# A nanobody against ribosomal protein bS6c

The target was the small ribosomal subunit protein bS6c from Cyanophora.

Target sequence: MQVITLQKPSKKITYRTTYILKPSLTEEEITKEIEDYQKLLIDNGAEDIIIENTGKCRLAYLINKQNDGIYFQITYRGANTLVNILQRRMRLSINTLRYQTFKV

Starting nanobody, numbered sequentially along the chain: EVQLVESGGGLVQAGGSLRLSCAASGSISSPARVGWYRQAPGKQRVVVASIGRSGKPRYSNSVKGRFTISRDNAKNTVYLQMNSLKPEDTAVYYCWLLGRNYQFYWGQGTQVTVSS

Predicted starting complex, target first:
Amino acid sequence: MQVITLQKPSKKITYRTTYILKPSLTEEEITKEIEDYQKLLIDNGAEDIIIENTGKCRLAYLINKQNDGIYFQITYRGANTLVNILQRRMRLSINTLRYQTFKV
Amino acid sequence: EVQLVESGGGLVQAGGSLRLSCAASGSISSPARVGWYRQAPGKQRVVVASIGRSGKPRYSNSVKGRFTISRDNAKNTVYLQMNSLKPEDTAVYYCWLLGRNYQFYWGQGTQVTVSS
Repeated sequence: MQVITLQKPSKKITYRTTYILKPSLTEEEITKEIEDYQKLLIDNGAEDIIIENTGKCRLAYLINKQNDGIYFQITYRGANTLVNILQRRMRLSINTLRYQTFKV
Repeated sequence: EVQLVESGGGLVQAGGSLRLSCAASGSISSPARVGWYRQAPGKQRVVVASIGRSGKPRYSNSVKGRFTISRDNAKNTVYLQMNSLKPEDTAVYYCWLLGRNYQFYWGQGTQVTVSS
């Protein structure tokens, strides 16, 4: 049995980015931000995209004022450049408070 | 538990029209956002359209002007009216919805085939 596989030269690794949106955002703003990150990943060749809302959490004791945030986790598979693209967009977003990416 | 069932797919000649429906069952009402994506054989999935509770739609450039997304919150149903279909629109179309708890739910898909 012969299997013909298109080998892509770039390494594909699964990443997980956790990000926190401002708690003051409206439902429409939140869902647009979520969709925009998903679209960015799709447009740049991401595979196996999974988005999970991990719940609302307080930004605890590291901040003098109480800051709530809405926590999300997006898991995606692709080249390392994809992480840079996503993180750059999150850095520029006025609605995203924090983000952190791990290799899975 | 939420289940999404797409319908309305089929075979159509280029230039024709189809209307896709996606009915949500279970304990979900008035989803925050609903939408469609599609995946052609051997290709990456592509975002097609979405619409929030405000009723303002968003479209990918490849379908803008040809496709219309709508929602009927009373029926928990999402529609995609596809006009001026082209062979490159051939794909499995999946509906998705984003609940007010910000959980995504996905359907099983419906095949759309556009013959030349």

All structures here were predicted, and every effect on binding was computed from those models rather than measured.

## CDR3 between helix and strand

The first design carried F104L in the binder's CDR3, and predicted binding was improved. Phe104 had lain against Ile34 on the target's helix and Ile51 on a nearby strand. Leu104 kept Ile51 but met the helix a turn further along, at Gln38, while binder Arg58 gained a contact with target Lys32. The smaller, more flexible side chain may have fitted this space more easily than a rigid ring. This became the working design.

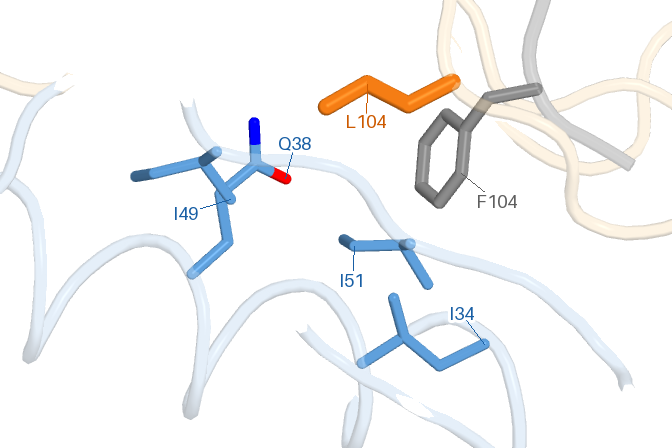
F104L near target Ile34, Gln38, Ile49 and Ile51, with the old side chain in gray, the new one in orange and target residues in blue. Dashes in these pictures mark polar contacts in a single prediction; the discussion ignores those that don't recur across predictions.

The next design combined A32L, L98I and Q103N, and computed binding went up. In CDR1, Leu32 rested on target Glu27 as alanine had. Ile98 kept leucine's contact with target Ile34 and added Glu35. Gln103 had only grazed target Ile51, whereas the shorter Asn103 lay against Glu52 and hydrogen-bonded to the backbone of Asn53.

Beside it, binder Leu104 formed a backbone-to-backbone hydrogen bond with target Ile51, suggesting that CDR3 had settled along the strand's edge. Binder Trp96 also reached target Gln38, although binder Arg33 and Ser54 lost their polar links to target Glu28. No single change could be given the credit, and all three were carried forward.

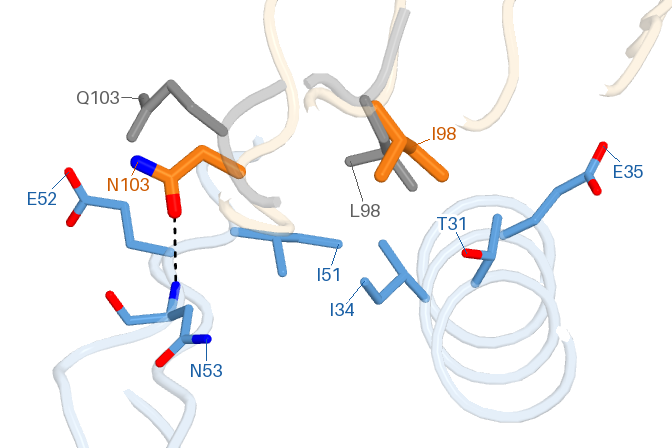
L98I and Q103N with target Thr31, Ile34, Glu35, Ile51, Glu52 and Asn53.

With N101D, predicted binding was essentially unchanged. Asparagine and aspartate alike made only glancing contact with target Asn53, so the added charge probably had little to act on. A few framework contacts around target Ile42 were exchanged for others. The working design kept Asn101.

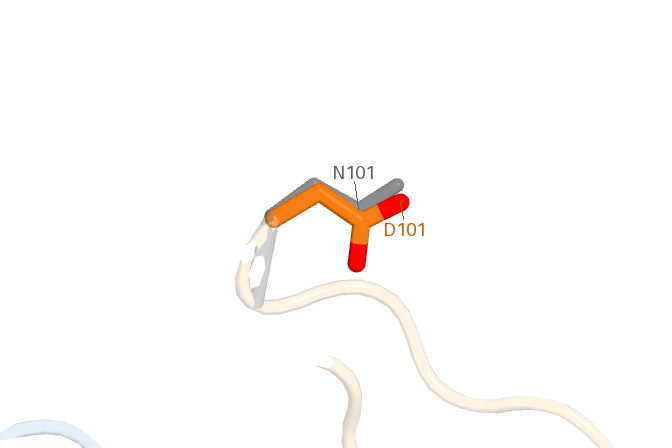
N101D, with no target residue close enough to be drawn.

N101H, Y102W and L104Y together were strongly disfavored by the calculation. Binder Tyr102 had nestled among target Glu27, Ile30, Ile34 and Phe72, and Leu104 between Gln38 and Ile51. Larger rings may have crowded both sites, but the variant could not be placed reliably on the target, so its contacts were unknown.

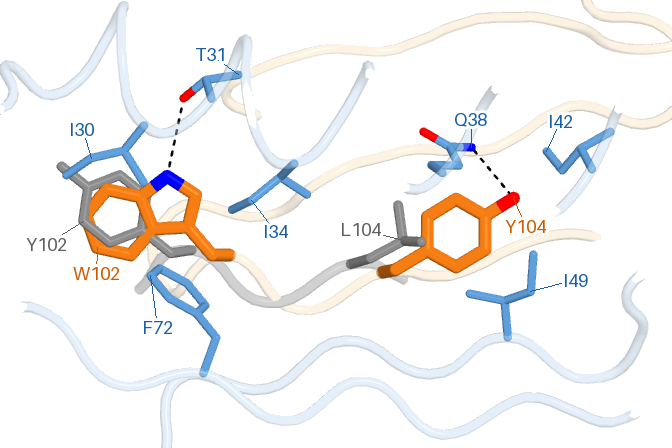
Y102W and L104Y with target Ile30, Thr31, Ile34, Gln38, Ile42, Ile49 and Phe72.

## The acidic helix and its hydrophobic flank

The CDR2 change S50R improved predicted binding. Ser50 had offered target Glu35 a hydrogen bond; Arg50 lay along that glutamate and formed a salt bridge with it. Binder Arg33 gave up its packing against Glu35 but recovered its salt bridge to target Glu28, and two framework contacts disappeared. A long, positively charged side chain plausibly suited this acidic face of the helix, and Arg50 joined the working design.

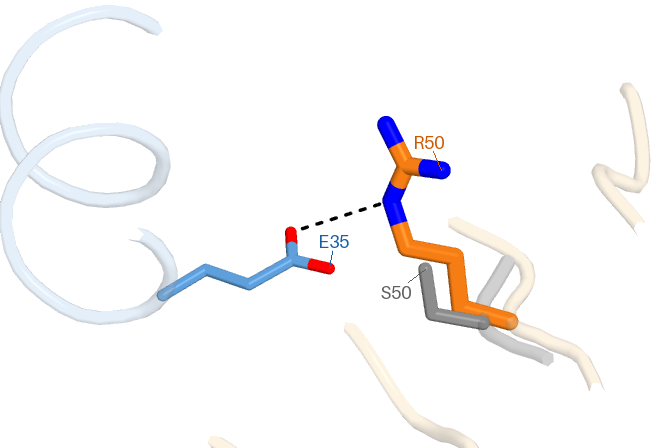
S50R beside target Glu35.

Computed binding went down sharply with I98R. Ile98 had sat against target Ile34 and Glu35. The variant was modelled in a different pose, where the new arginine hydrogen-bonded to the backbone of target Met90, Arg91, Ser93, Thr96 and Leu97 and leaned on Arg91 and Tyr99. The move suggested that the original site could not accommodate a long, charged group here, despite the neighboring glutamate.

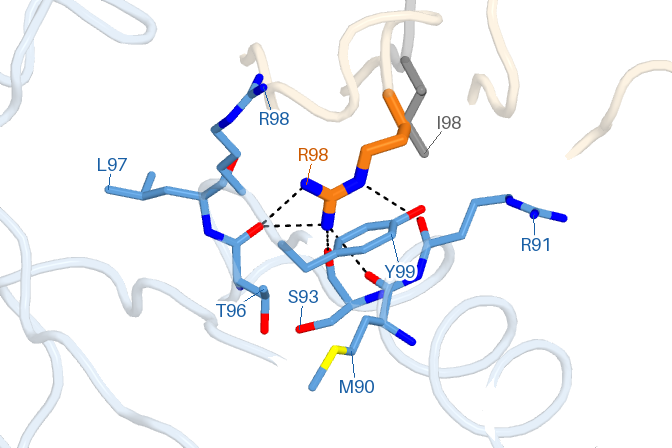
I98R, with the old binder laid onto the new pose, near target Met90, Arg91, Ser93, Thr96, Leu97, Arg98 and Tyr99.

Y102N greatly reduced predicted binding and left no dependable model of the complex. The tyrosine ring had covered a largely hydrophobic patch where target Ile30 and Ile34 of the helix met Phe72 of a strand. Asparagine, small and polar, could presumably replace little of that surface. As a lone change, it showed how much the prediction depended on Tyr102.

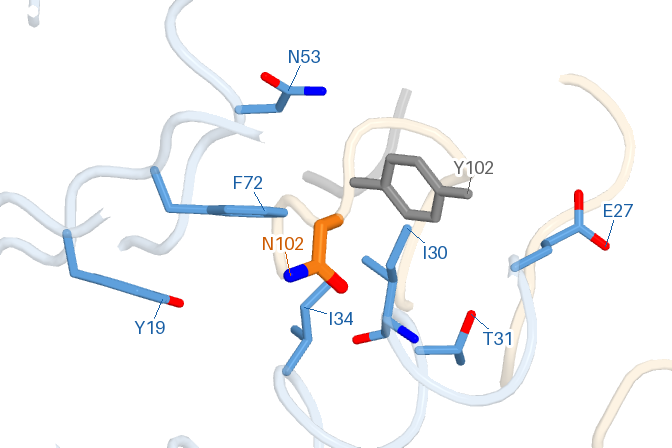
Y102N laid onto the earlier design's pose, with target Tyr19, Glu27, Ile30, Thr31, Ile34, Asn53 and Phe72.

A design bearing L32D, R53I and Y102S was heavily disfavored, and its placement was uncertain. Leu32 had touched target Glu27, and binder Arg53 had formed a salt bridge with it. The changes put a negative charge where the leucine had been and removed the positive partner. Both could have hurt, although losing the Tyr102 ring might have been enough by itself.

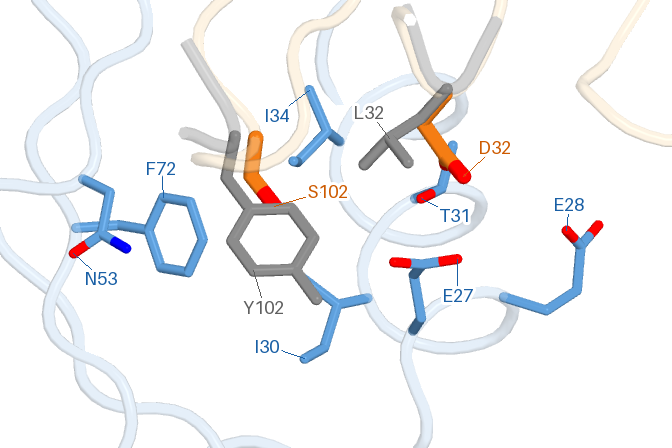
Y102S and L32D laid onto the earlier design's pose, with target Glu27, Glu28, Ile30, Thr31, Ile34, Asn53 and Phe72.

When R50S, R53K and N101D were combined, computed binding went down. Lys53 preserved the salt bridge to target Glu27, and Asp101 remained peripheral. Ser50, however, made only a hydrogen bond to target Glu35, and binder Arg33 again lost Glu28. The reversal at position 50 was the likeliest cause, given the earlier single changes, though a contribution from Lys53 could not be excluded.

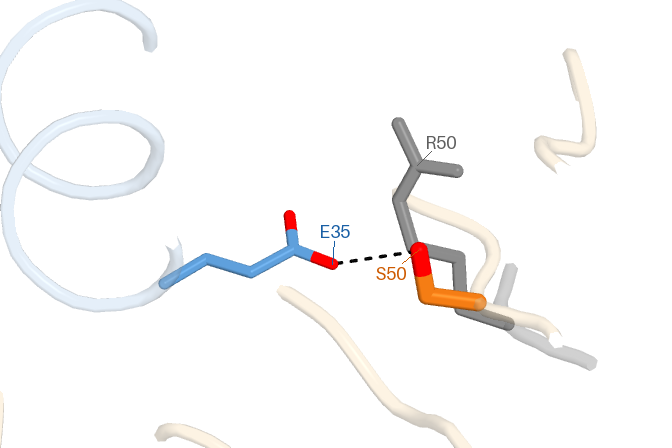
R50S beside target Glu35.

Predicted binding was much reduced by R50K, I98F and L104G. Lys50 retained the salt bridge to target Glu35 without arginine's packing. Phe98 touched target Thr31 and Ile34 in place of Ile34 and Glu35. Gly104 kept the backbone bond to target Ile51 but had no side chain to set against it or Gln38, and binder Tyr102 lost target Ile34. New polar links from binder Tyr37 and Arg100 apparently did not make up for the lost packing, though the three effects could not be separated.

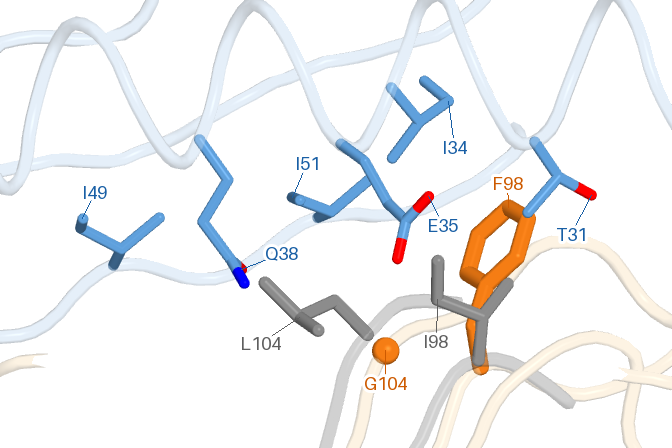
I98F and L104G with target Thr31, Ile34, Glu35, Gln38, Ile49 and Ile51.

## The strand edge and the adjoining helix

The calculation strongly disfavored W96E, N103Y and L104D, finding no trustworthy pose. Binder Trp96 had covered target Glu35 and Gln38, while Asn103 and Leu104 had lined the strand. Glutamate near Glu35 would be expected to repel it, and aspartate beside target Ile51 would bury a charge against a nonpolar surface. Either might have contributed, as might the loss of asparagine's hydrogen bond.

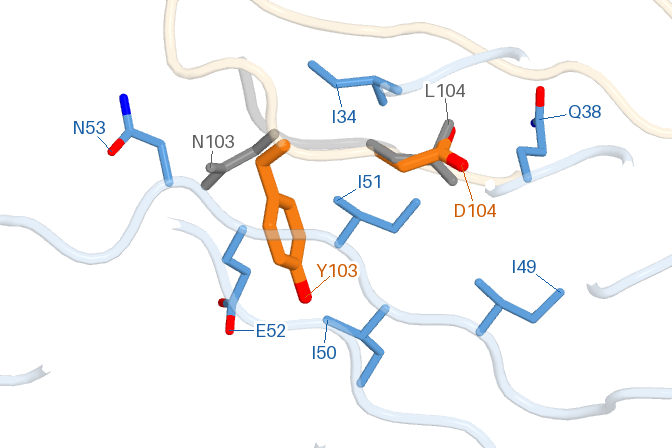
L104D and N103Y laid onto the earlier design's pose, with target Ile34, Gln38, Ile49, Ile50, Ile51, Glu52 and Asn53.

L104I brought a large fall in computed binding. Ile104 still touched target Gln38 and Ile51 and even added Ile34, but the backbone hydrogen bond to Ile51 was gone. Binder Trp96 also lost Gln38, and Ile98 lost Ile34. Isoleucine branches closer to the backbone than leucine does, which may have displaced the loop. Equal size and similar hydrophobicity did not make the two interchangeable.

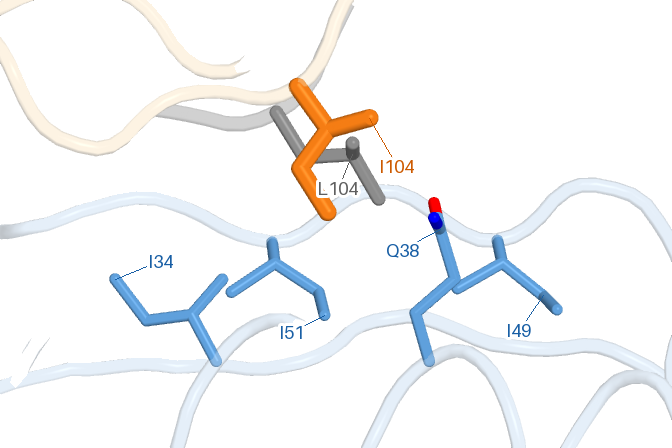
L104I among target Ile34, Gln38, Ile49 and Ile51.

With L104F, which restored the starting residue, predicted binding was reduced. Phe104 kept the backbone bond and the Gln38 contact, but its ring lay on target Ile34 instead of Ile51. Binder Trp96 lost Gln38, while Ile98 gained target Thr31. The result agreed with the first design, suggesting that leucine fitted this site better in both settings.

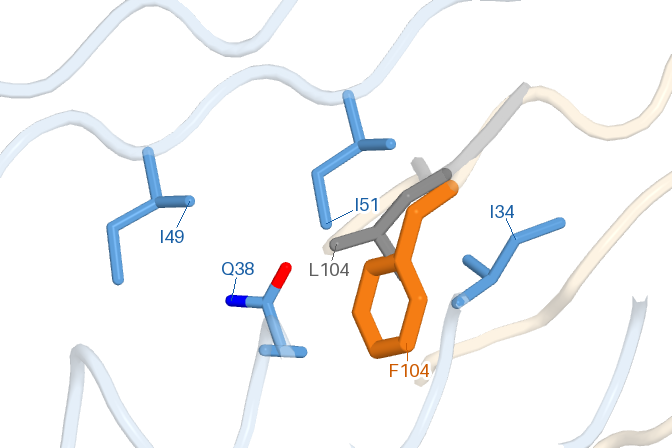
L104F among target Ile34, Gln38, Ile49 and Ile51.

Computed binding dropped steeply with I98N, and the complex could no longer be modelled with confidence. Isoleucine had supplied a nonpolar surface to target Ile34 and Glu35. An amide of similar size would probably shed water there without finding good hydrogen-bond partners. Together with the arginine result, this pointed to a need for a hydrophobic residue at position 98.

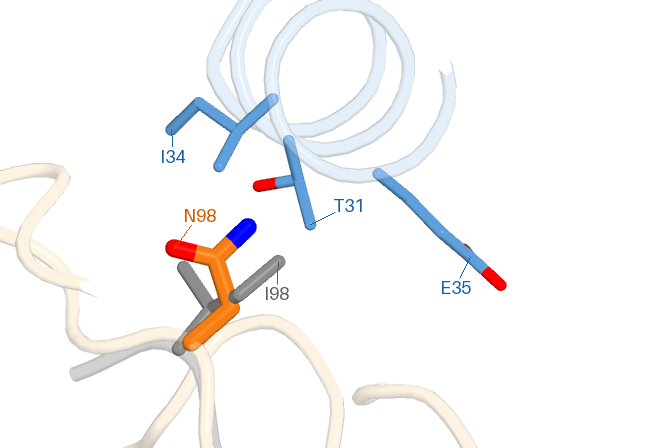
I98N laid onto the earlier design's pose, with target Thr31, Ile34 and Glu35.

R50Y, R53N and L104H, made together, greatly reduced predicted binding. The two arginines had paired with target Glu35 and Glu27, and neither replacement carried a charge. Histidine also put a polar ring where leucine had met target Gln38 and Ile51. With no credible pose, the loss could not be divided among them.

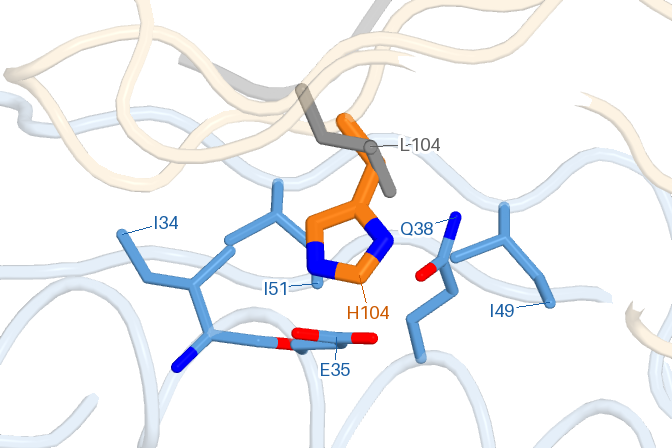
L104H laid onto the earlier design's pose, with target Ile34, Glu35, Gln38, Ile49 and Ile51.

## Polar contacts from CDR1 and CDR3

R33L left predicted binding about the same. Binder Arg33 had formed salt bridges with target Glu28 and Glu35 and rested on Thr31. Leu33 lost both bridges but lay against Thr31 and Glu35, while binder Trp96 lost its Glu35 contact. Exposed salt bridges often contribute little because water competes for the charges, and here packing may have compensated. The working design retained Arg33.

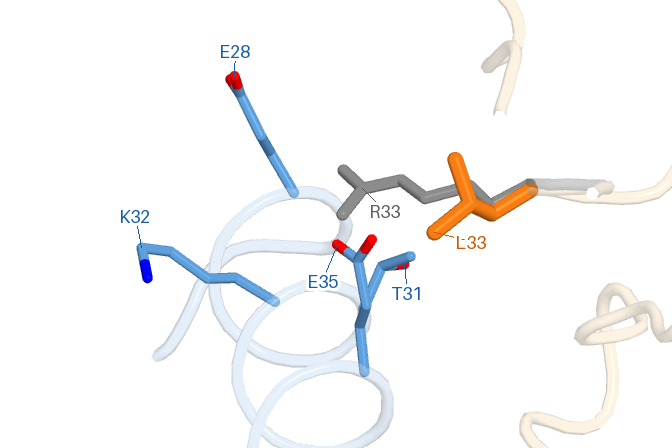
R33L with target Glu28, Thr31, Lys32 and Glu35.

The change N103Y was disfavored by the calculation. Tyr103 still lay against target Glu52 but lacked asparagine's hydrogen bond to the Asn53 backbone, and binder Ile98 picked up target Thr31. A short amide thus appeared to serve the strand edge better than a large ring did.

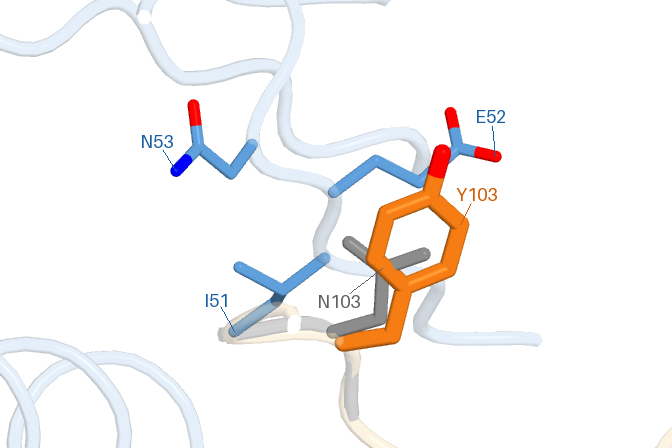
N103Y beside target Ile51, Glu52 and Asn53.

## The interface as a whole

The best design was the one obtained with S50R, which also carried A32L, L98I, Q103N and F104L. Its predicted binding was greatly improved over the start, and its interface was modelled with confidence.

Final sequence: EVQLVESGGGLVQAGGSLRLSCAASGSISSPLRVGWYRQAPGKQRVVVARIGRSGKPRYSNSVKGRFTISRDNAKNTVYLQMNSLKPEDTAVYYCWLIGRNYNLYWGQGTQVTVSS

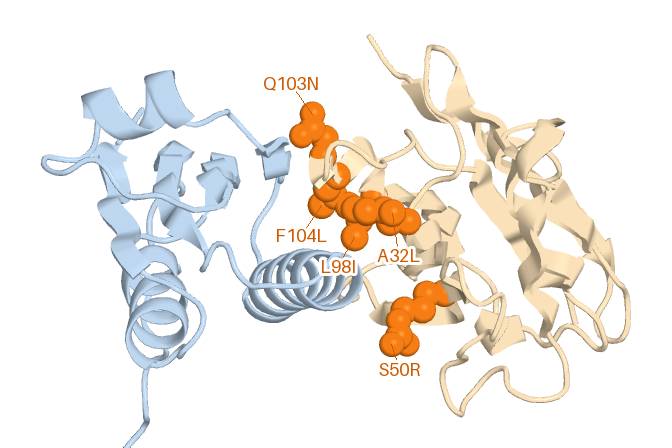
The whole final complex, with the target in pale blue, the binder in pale orange and side chains that differ from the start as orange spheres.

The predictions favored a binder whose CDR3 fitted closely between the target's helix and strands. That meant tyrosine at position 102 over target Ile30, Ile34 and Phe72, and a compact hydrophobic residue such as isoleucine at 98 against Ile34. Along the strand, they favored Asn103 bonded to the backbone of target Asn53, and leucine at 104, meeting Gln38 and Ile51 while its backbone paired with Ile51. On the acidic helix, arginine was preferred to serine at binder position 50, opposite Glu35. Binder Trp96 and Arg53 also met this helix but were never changed alone.

Positions 33 and 101 each tolerated the one substitution tested in isolation. The calculations argued against polar or charged residues at 98, a small polar residue at 102, tyrosine at 103, and isoleucine or phenylalanine in place of Leu104.